# Designing a Minibinder Against Ribosomal Protein bS6

The target is bS6, a protein of the bacterial small ribosomal subunit. The binding site is a face of its β-sheet and the flanking loops, where hydrophobic side chains lie among polar and charged ones.

Target sequence: MNNYEVVFIVRPDADENIIKGTIQKVSETVGNLKGQIIKTEEWGKRRLAYAIKKHSEGNYIMVNMSSTPETCKEVERVLRLSEDVIRYQAVRKVEEKTTRKTKKKTTSAHKETNDERKPE

Starting design, an 85-residue helical minibinder: SREEKIRELRKLALIFLIEFGGEDDDASAEERRILRRAVRFARKFVSRPSEYAARKFKRYLRSLARNFRPDLREIAREFERVMRQ

Predicted structure:
């Protein structure tokens, strides 16, 4: 079980039903795969940078969840396939009480850390 | 309030990552290099907050906003404002 923060952007002309429906789909995906939603935050409509074509704004949502890596990948797939989601990104959050530095190298052989290869 | 400050800084870093996480083929080599450093430290800060990672991200974000991406000026100023107590 890992702590993830998943941020996604819903198209600016989506109404509240679309926004809440998208949030609900993410929550259902997490729950069906035995994860837990810790927190959901609607950050509201924000102006987008030039890197996102055709859209100058978007509705930002952050979902904090506890799940397996496989569950997080399924959430990303759901967001990727959504017609209403412009962009998404998941980031793993390390627990503050367990921040004894990066003990990850000694406990897991599957950790592909940031300092190996960061292709864009 | 220290927790509040870290939460706000993390929010700004997450916004930066989702909007600027990908490379732009039209960007110069120097812009791409600075972007990769900003992304690296934003990811480090979001994953495990530290003053060092925040300071590094702030530095590269500011450089990017000043020299290449004026649309980043607002988020760069907001990050700096929250970092100041």
């Amino acid at each position: 079980m890992n702590n993830y923060e998943v941020v996604f952007i819903v198209r600016p002309d989506a109404d509240e039903n679309i926004i809440k429906g998208t949030i609900q789909k993410v929550s259902e995906t997490v729950g069906n795969l035995k994860g837990q939603i810790i927190k959901t935050e609607e950050w509201g409509k924000r102006r987008l940078a030039y890197a996102i074509k055709k859209h100058s704004e978007g509705n930002y949502i952050m979902v904090n969840m506890s799940s397996t890596p496989e569950t997080c990948k399924e959430v990303e797939r759901v967001l990727r396939l959504s017609e209403d989601v412009i962009r998404y990104q998941a980031v793993r959050k390390v627990e503050e009480k367990t921040t004894r530095k990066t003990k990850k190298k000694t406990t897991s052989a599957h950790k592909e850390t940031n300092d190996e290869r960061k292709p864009e | 309030s220290r927790e509040e400050k870290i939460r706000e800084l993390r929010k700004l870093a997450l916004i930066f990552l989702i909007e600027f996480g990908g490379e732009d083929d039209d960007a110069s080599a120097e812009e791409r290099r600075i972007l990769r450093r900003a992304v690296r430290f934003a990811r480090k800060f979001v994953s495990r907050p530290s003053e060092y990672a925040a300071r590094k991200f702030k530095r590269y974000l500011r450089s990017l906003a000043r020299n290449f991406r004026p649309d980043l000026r607002e988020i760069a100023r907001e990050f700096e404002r929250v970092m100041r107590q």

All structures and binding outcomes here are computed predictions, not experimental measurements. Each round makes one change to the running best, initially the starting design.

## Helix 1 and the sheet face

Round 1 makes E19Y in binder helix 1. The glutamate rests against target L48 and Y60 and hydrogen-bonds to Y60 and the A49 backbone. The prediction is a probable loss in affinity. The tyrosine contacts target I9, I52, Y60 and R87 without hydrogen bonds, and the binder shifts, suggesting that the ring is too bulky here.

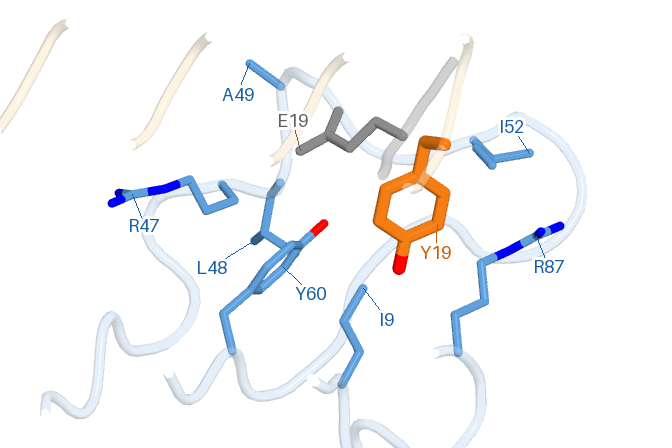
E19Y, with the old side chain gray, the new one orange, and target residues including I9, A49, Y60 and R87 blue. In every panel, a dashed line is a polar contact in that particular model; the discussion ignores those that don't recur across predictions.

Round 2, L14G, removes a helix 1 side chain that lies on target V7, W43 and V91. The change seems to hurt predicted binding. Glycine makes no stable contact, and the binder moves, breaking its R10 salt bridge to target E5. Uncovering the hydrophobic patch is a likely cost, and glycine may also loosen the helix.

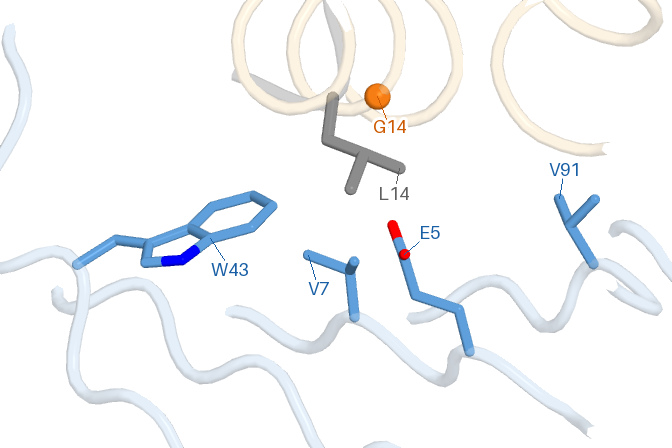
L14G beside target E5, V7, W43 and V91.

Round 3 tests I15Y at the next position, where isoleucine touches target W43, R46 and Y60. This variant's modelled binding is weaker than that of the running best. Tyrosine keeps R46 and Y60 but loses W43, perhaps because a flat ring fits the space less well than a branched chain.

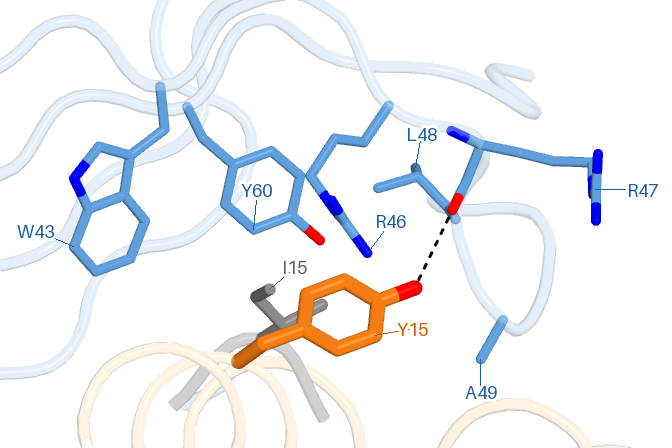
I15Y near target W43, R46, L48 and Y60.

Round 4 makes L17N, replacing a helix 1 leucine that only grazes target Q89 and V91. The computed result is a probable drop in affinity. Asparagine brushes Q89, the pose moves, and binder E19 stops packing against target Y60. Such marginal contacts explain little, though asparagine's low helix propensity may contribute.

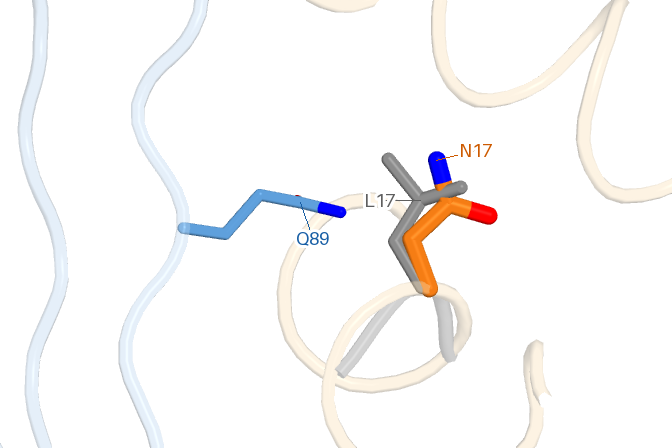
L17N near target Q89, with the old binder overlaid on the new pose.

Round 5 tests I18W. This helix 1 isoleucine nestles among target V7, F8, I9, R87, Y88 and Q89, with backbone hydrogen bonds to R87 and Q89. The change appears to hurt predicted binding severely. The variant cannot be placed reliably, so its contacts are unknown, but tryptophan is plausibly too large for this spot.

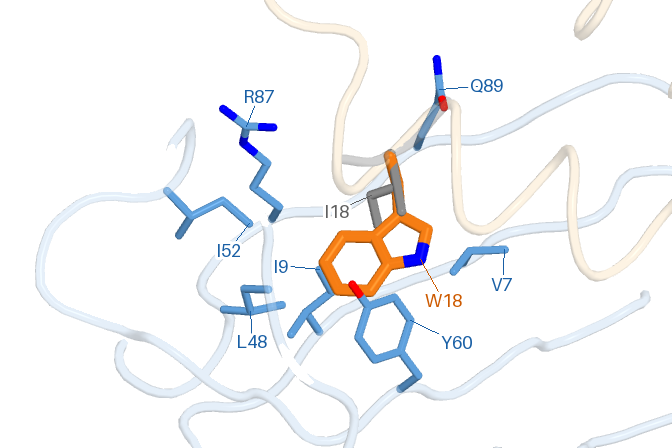
I18W overlaid on the earlier design's pose, near target V7, I9, Y60, R87 and Q89.

Round 6, I15V, shortens the isoleucine that meets target W43, R46 and Y60. The variant is predicted to bind more weakly than the running best. Valine reaches only target L48, and binder R10, L14 and E19 each lose some packing as the pose changes. Together with I15Y, this suggests that isoleucine's size and shape help seat the helix.

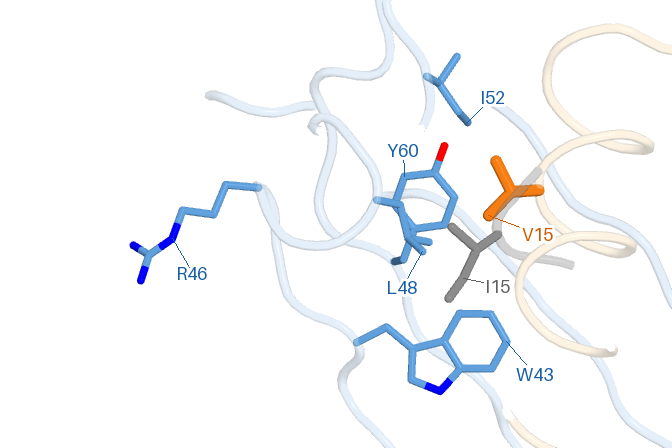
I15V among target W43, R46, L48, I52 and Y60.

Round 7 makes L14W, enlarging the leucine over target V7, W43 and V91. The prediction is a probable large gain in affinity. Tryptophan keeps those partners, adds target E5, Q89 and A90, and hydrogen-bonds to E5. The binder resettles, giving up some packing by R10, I15 and E19, while its R43 bonds to target Q89. The indole likely suits this patch by pairing a broad nonpolar face with an NH donor. L14W is carried forward.

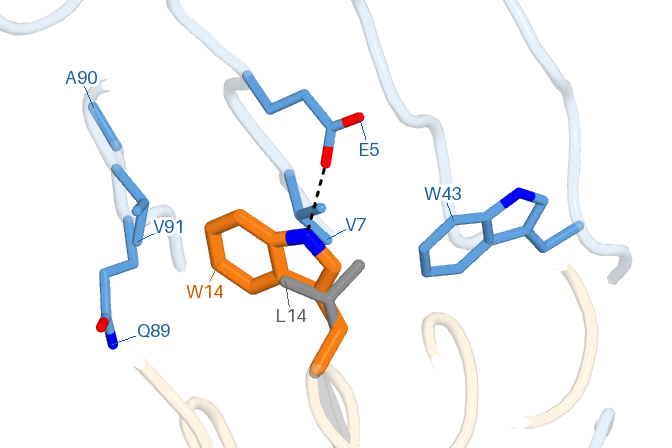
L14W with target E5, V7, W43, Q89, A90 and V91, the old binder overlaid on the new pose.

## Helix 2 and the end of the target strand

Round 8 tests S47A in binder helix 2. The serine hydrogen-bonds to the backbone of target R92 and pairs, main chain to main chain, with V94. The change seems to do little to predicted binding. The pose shifts and only the V94 bond remains, implying that the hydroxyl is dispensable. The running best keeps serine.

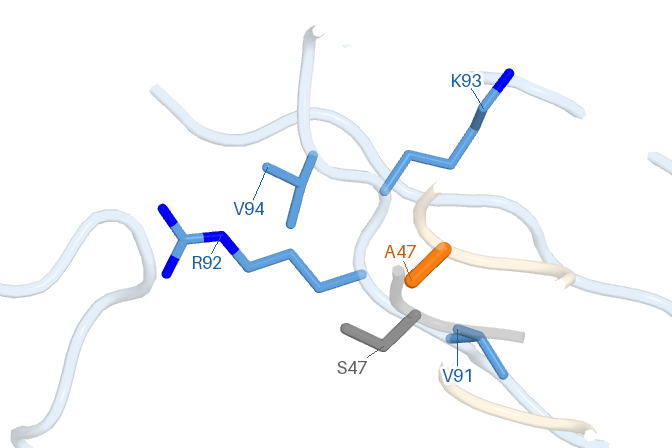
S47A alongside target V91, R92, K93 and V94.

Round 9, R43V, replaces the helix 2 arginine that hydrogen-bonds to target Q89. Modelled binding is on par with that of the running best. Valine merely skims target V91, but in the altered pose binder I18 meets target Y60, and binder E19 and F20 engage target A49. These contacts may offset the lost bond. The change is not kept.

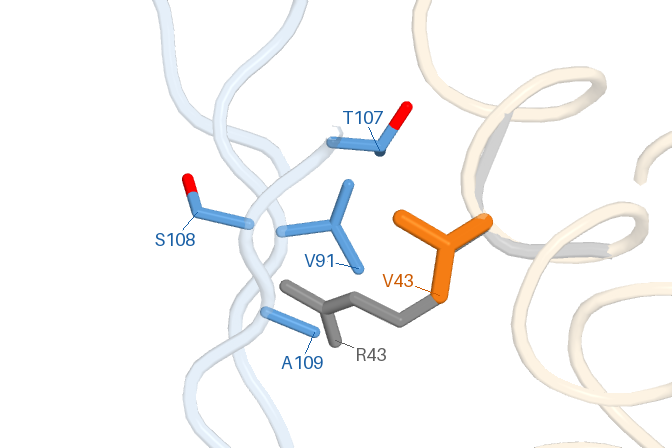
R43V near target V91, T107, S108 and A109, with the old binder overlaid on the new pose.

## The interface core and its periphery

Round 10 makes I18V, trimming the isoleucine that now contacts target V7, I9, R87 and Y88. The computed result is a probable gain in affinity. Valine trades Y88 for target Q89 and keeps the backbone hydrogen bond to R87. The binder shifts, adding contacts from its E19 to target A49 and I52, and from its F20 to A49. A smaller hydrophobic group may let the helix settle against that loop. I18V joins L14W in the running best.

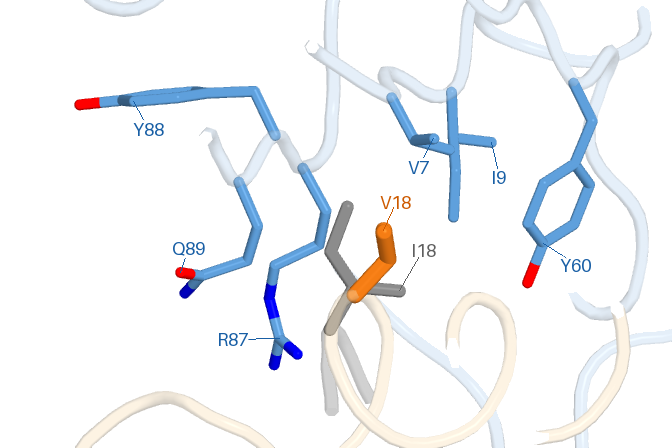
I18V among target V7, I9, Y60, R87, Y88 and Q89.

Round 11 tests S47Y at the serine bonded to the backbones of target R92 and V94. The change seems to hurt modelled binding greatly. Tyrosine keeps the V94 bond and leans on target K93 and V94, but binder E19 loses target I52 and binder R43 loses a bond to target A90. Since alanine is tolerated, the likely cause is bulk displacing the binder.

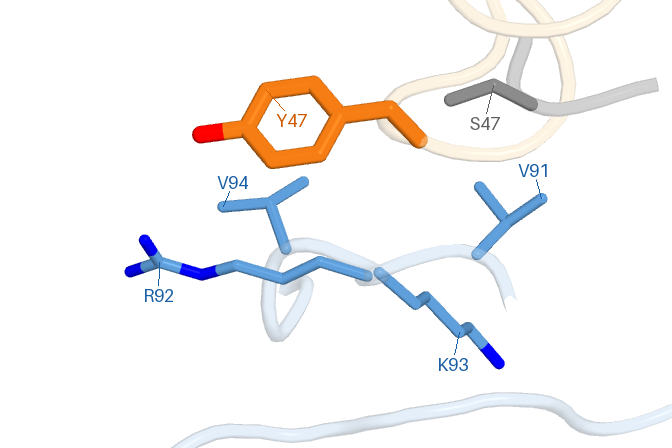
S47Y beside target V91, R92, K93 and V94.

Round 12 makes A29P at a helix 2 position with no persistent target contact. Predicted binding is weaker than that of the running best. Proline also stays off the target, while binder V18 loses its backbone bond to target R87 and binder R48 picks up target E96. The effect is presumably indirect, with proline distorting the binder's backbone.

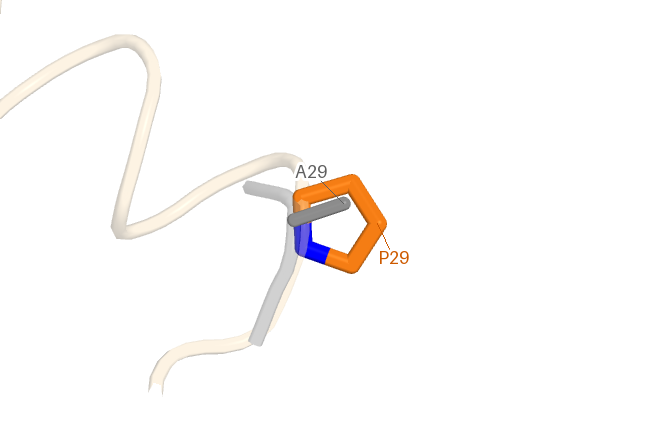
A29P, with the old binder overlaid on the new pose and no target residue near enough to draw.

Round 13, W14Q, replaces the tryptophan spanning target E5, V7, W43, Q89, A90 and V91. The prediction is a probable large loss in affinity. Glutamine still hydrogen-bonds to E5 but packs against only V7 and W43, and binder E19 and R43 also lose contacts. New packing by binder R10 and I15 does not compensate. Tryptophan's advantage thus appears to come mainly from its broad surface.

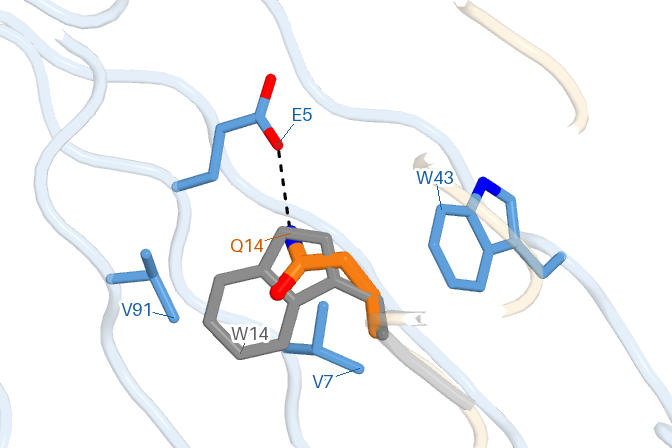
W14Q with target E5, V7, W43 and V91, the old binder overlaid on the new pose.

Round 14 tests R43Y, where the arginine now touches target V91 and bonds to the A90 backbone. The change appears to leave predicted binding about the same. Tyrosine retains V91 and bonds instead to the backbones of target R92 and K105, plausibly an even exchange. Arginine stays.

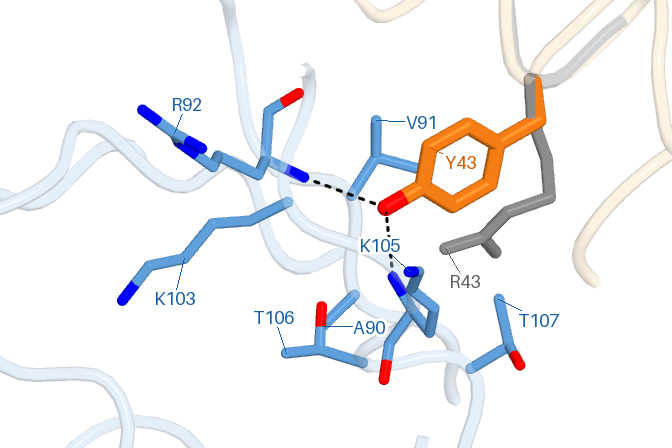
R43Y near target A90, V91, R92 and K105, with the old binder overlaid on the new pose.

Round 15 makes V18S at the valine seated on target V7, I9, R87 and Q89. Computed binding is far weaker than that of the running best. Serine keeps the backbone bond to R87 but packs only against target Y60, and binder E19 and R43 lose contacts. A small polar group probably leaves target V7 and I9 poorly covered.

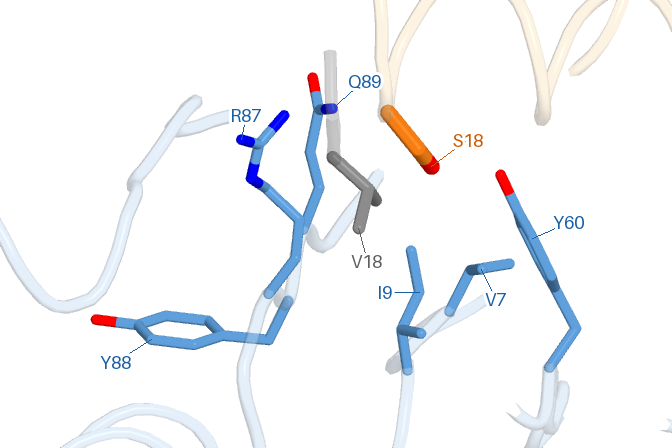
V18S among target V7, I9, Y60, R87, Y88 and Q89.

Round 16 tests E19A. The glutamate lies against target L48 and I52, hydrogen-bonds to A49 and Y60, and makes backbone bonds to Y50 and R87. The prediction is probably no real difference in affinity. Alanine keeps only the R87 bond. In the shifted pose, binder V18 loses its own R87 bond, binder I15 regains target W43, and binder F20 moves from target A49 to L48. The glutamate's bonds may barely repay the cost of desolvating its charge. The change is not adopted.

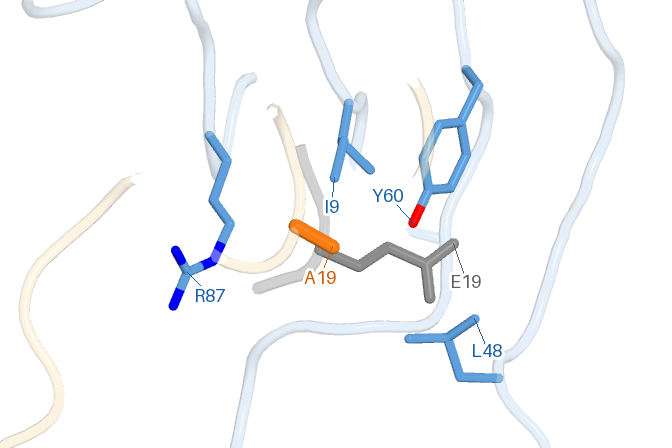
E19A near target I9, L48, Y60 and R87, with the old binder overlaid on the new pose.

## The whole interface

The best design overall carries L14W and I18V. Its interface is confidently modelled, and it is predicted to bind far better than the starting design.

Final sequence: SREEKIRELRKLAWIFLVEFGGEDDDASAEERRILRRAVRFARKFVSRPSEYAARKFKRYLRSLARNFRPDLREIAREFERVMRQ

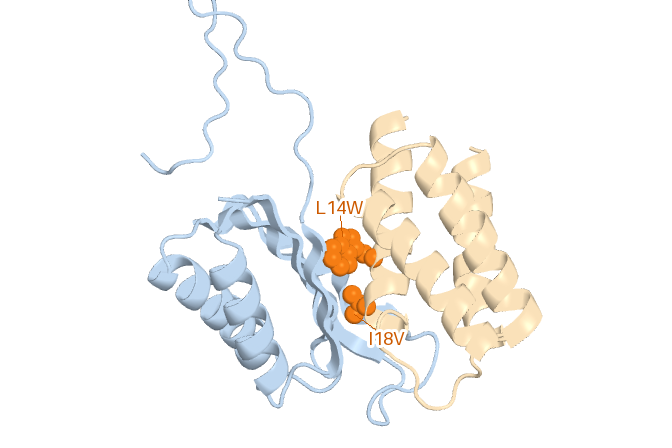
The final complex, with the target pale blue, the binder pale orange, and the L14W and I18V side chains as orange spheres.

The predictions favor a binder anchored on the bS6 sheet by well-sized hydrophobic side chains from helix 1. Position 14 does best with tryptophan, which covers the patch around target V7, W43 and V91, whereas glycine and glutamine leave it underfilled. Position 18 prefers a compact nonpolar group against target V7 and I9: valine outperforms isoleucine, while tryptophan and serine fare very poorly. Position 15 favors isoleucine over valine or tyrosine beside target R46 and Y60.

Side-chain hydrogen bonds at the rim appear less important, since binder positions 19 and 47 accept alanine and position 43 accepts valine or tyrosine. The predictions argue against tyrosine at binder positions 19 and 47, and against the helix-unfriendly asparagine at 17 and proline at 29, even though those two positions have little or no target contact.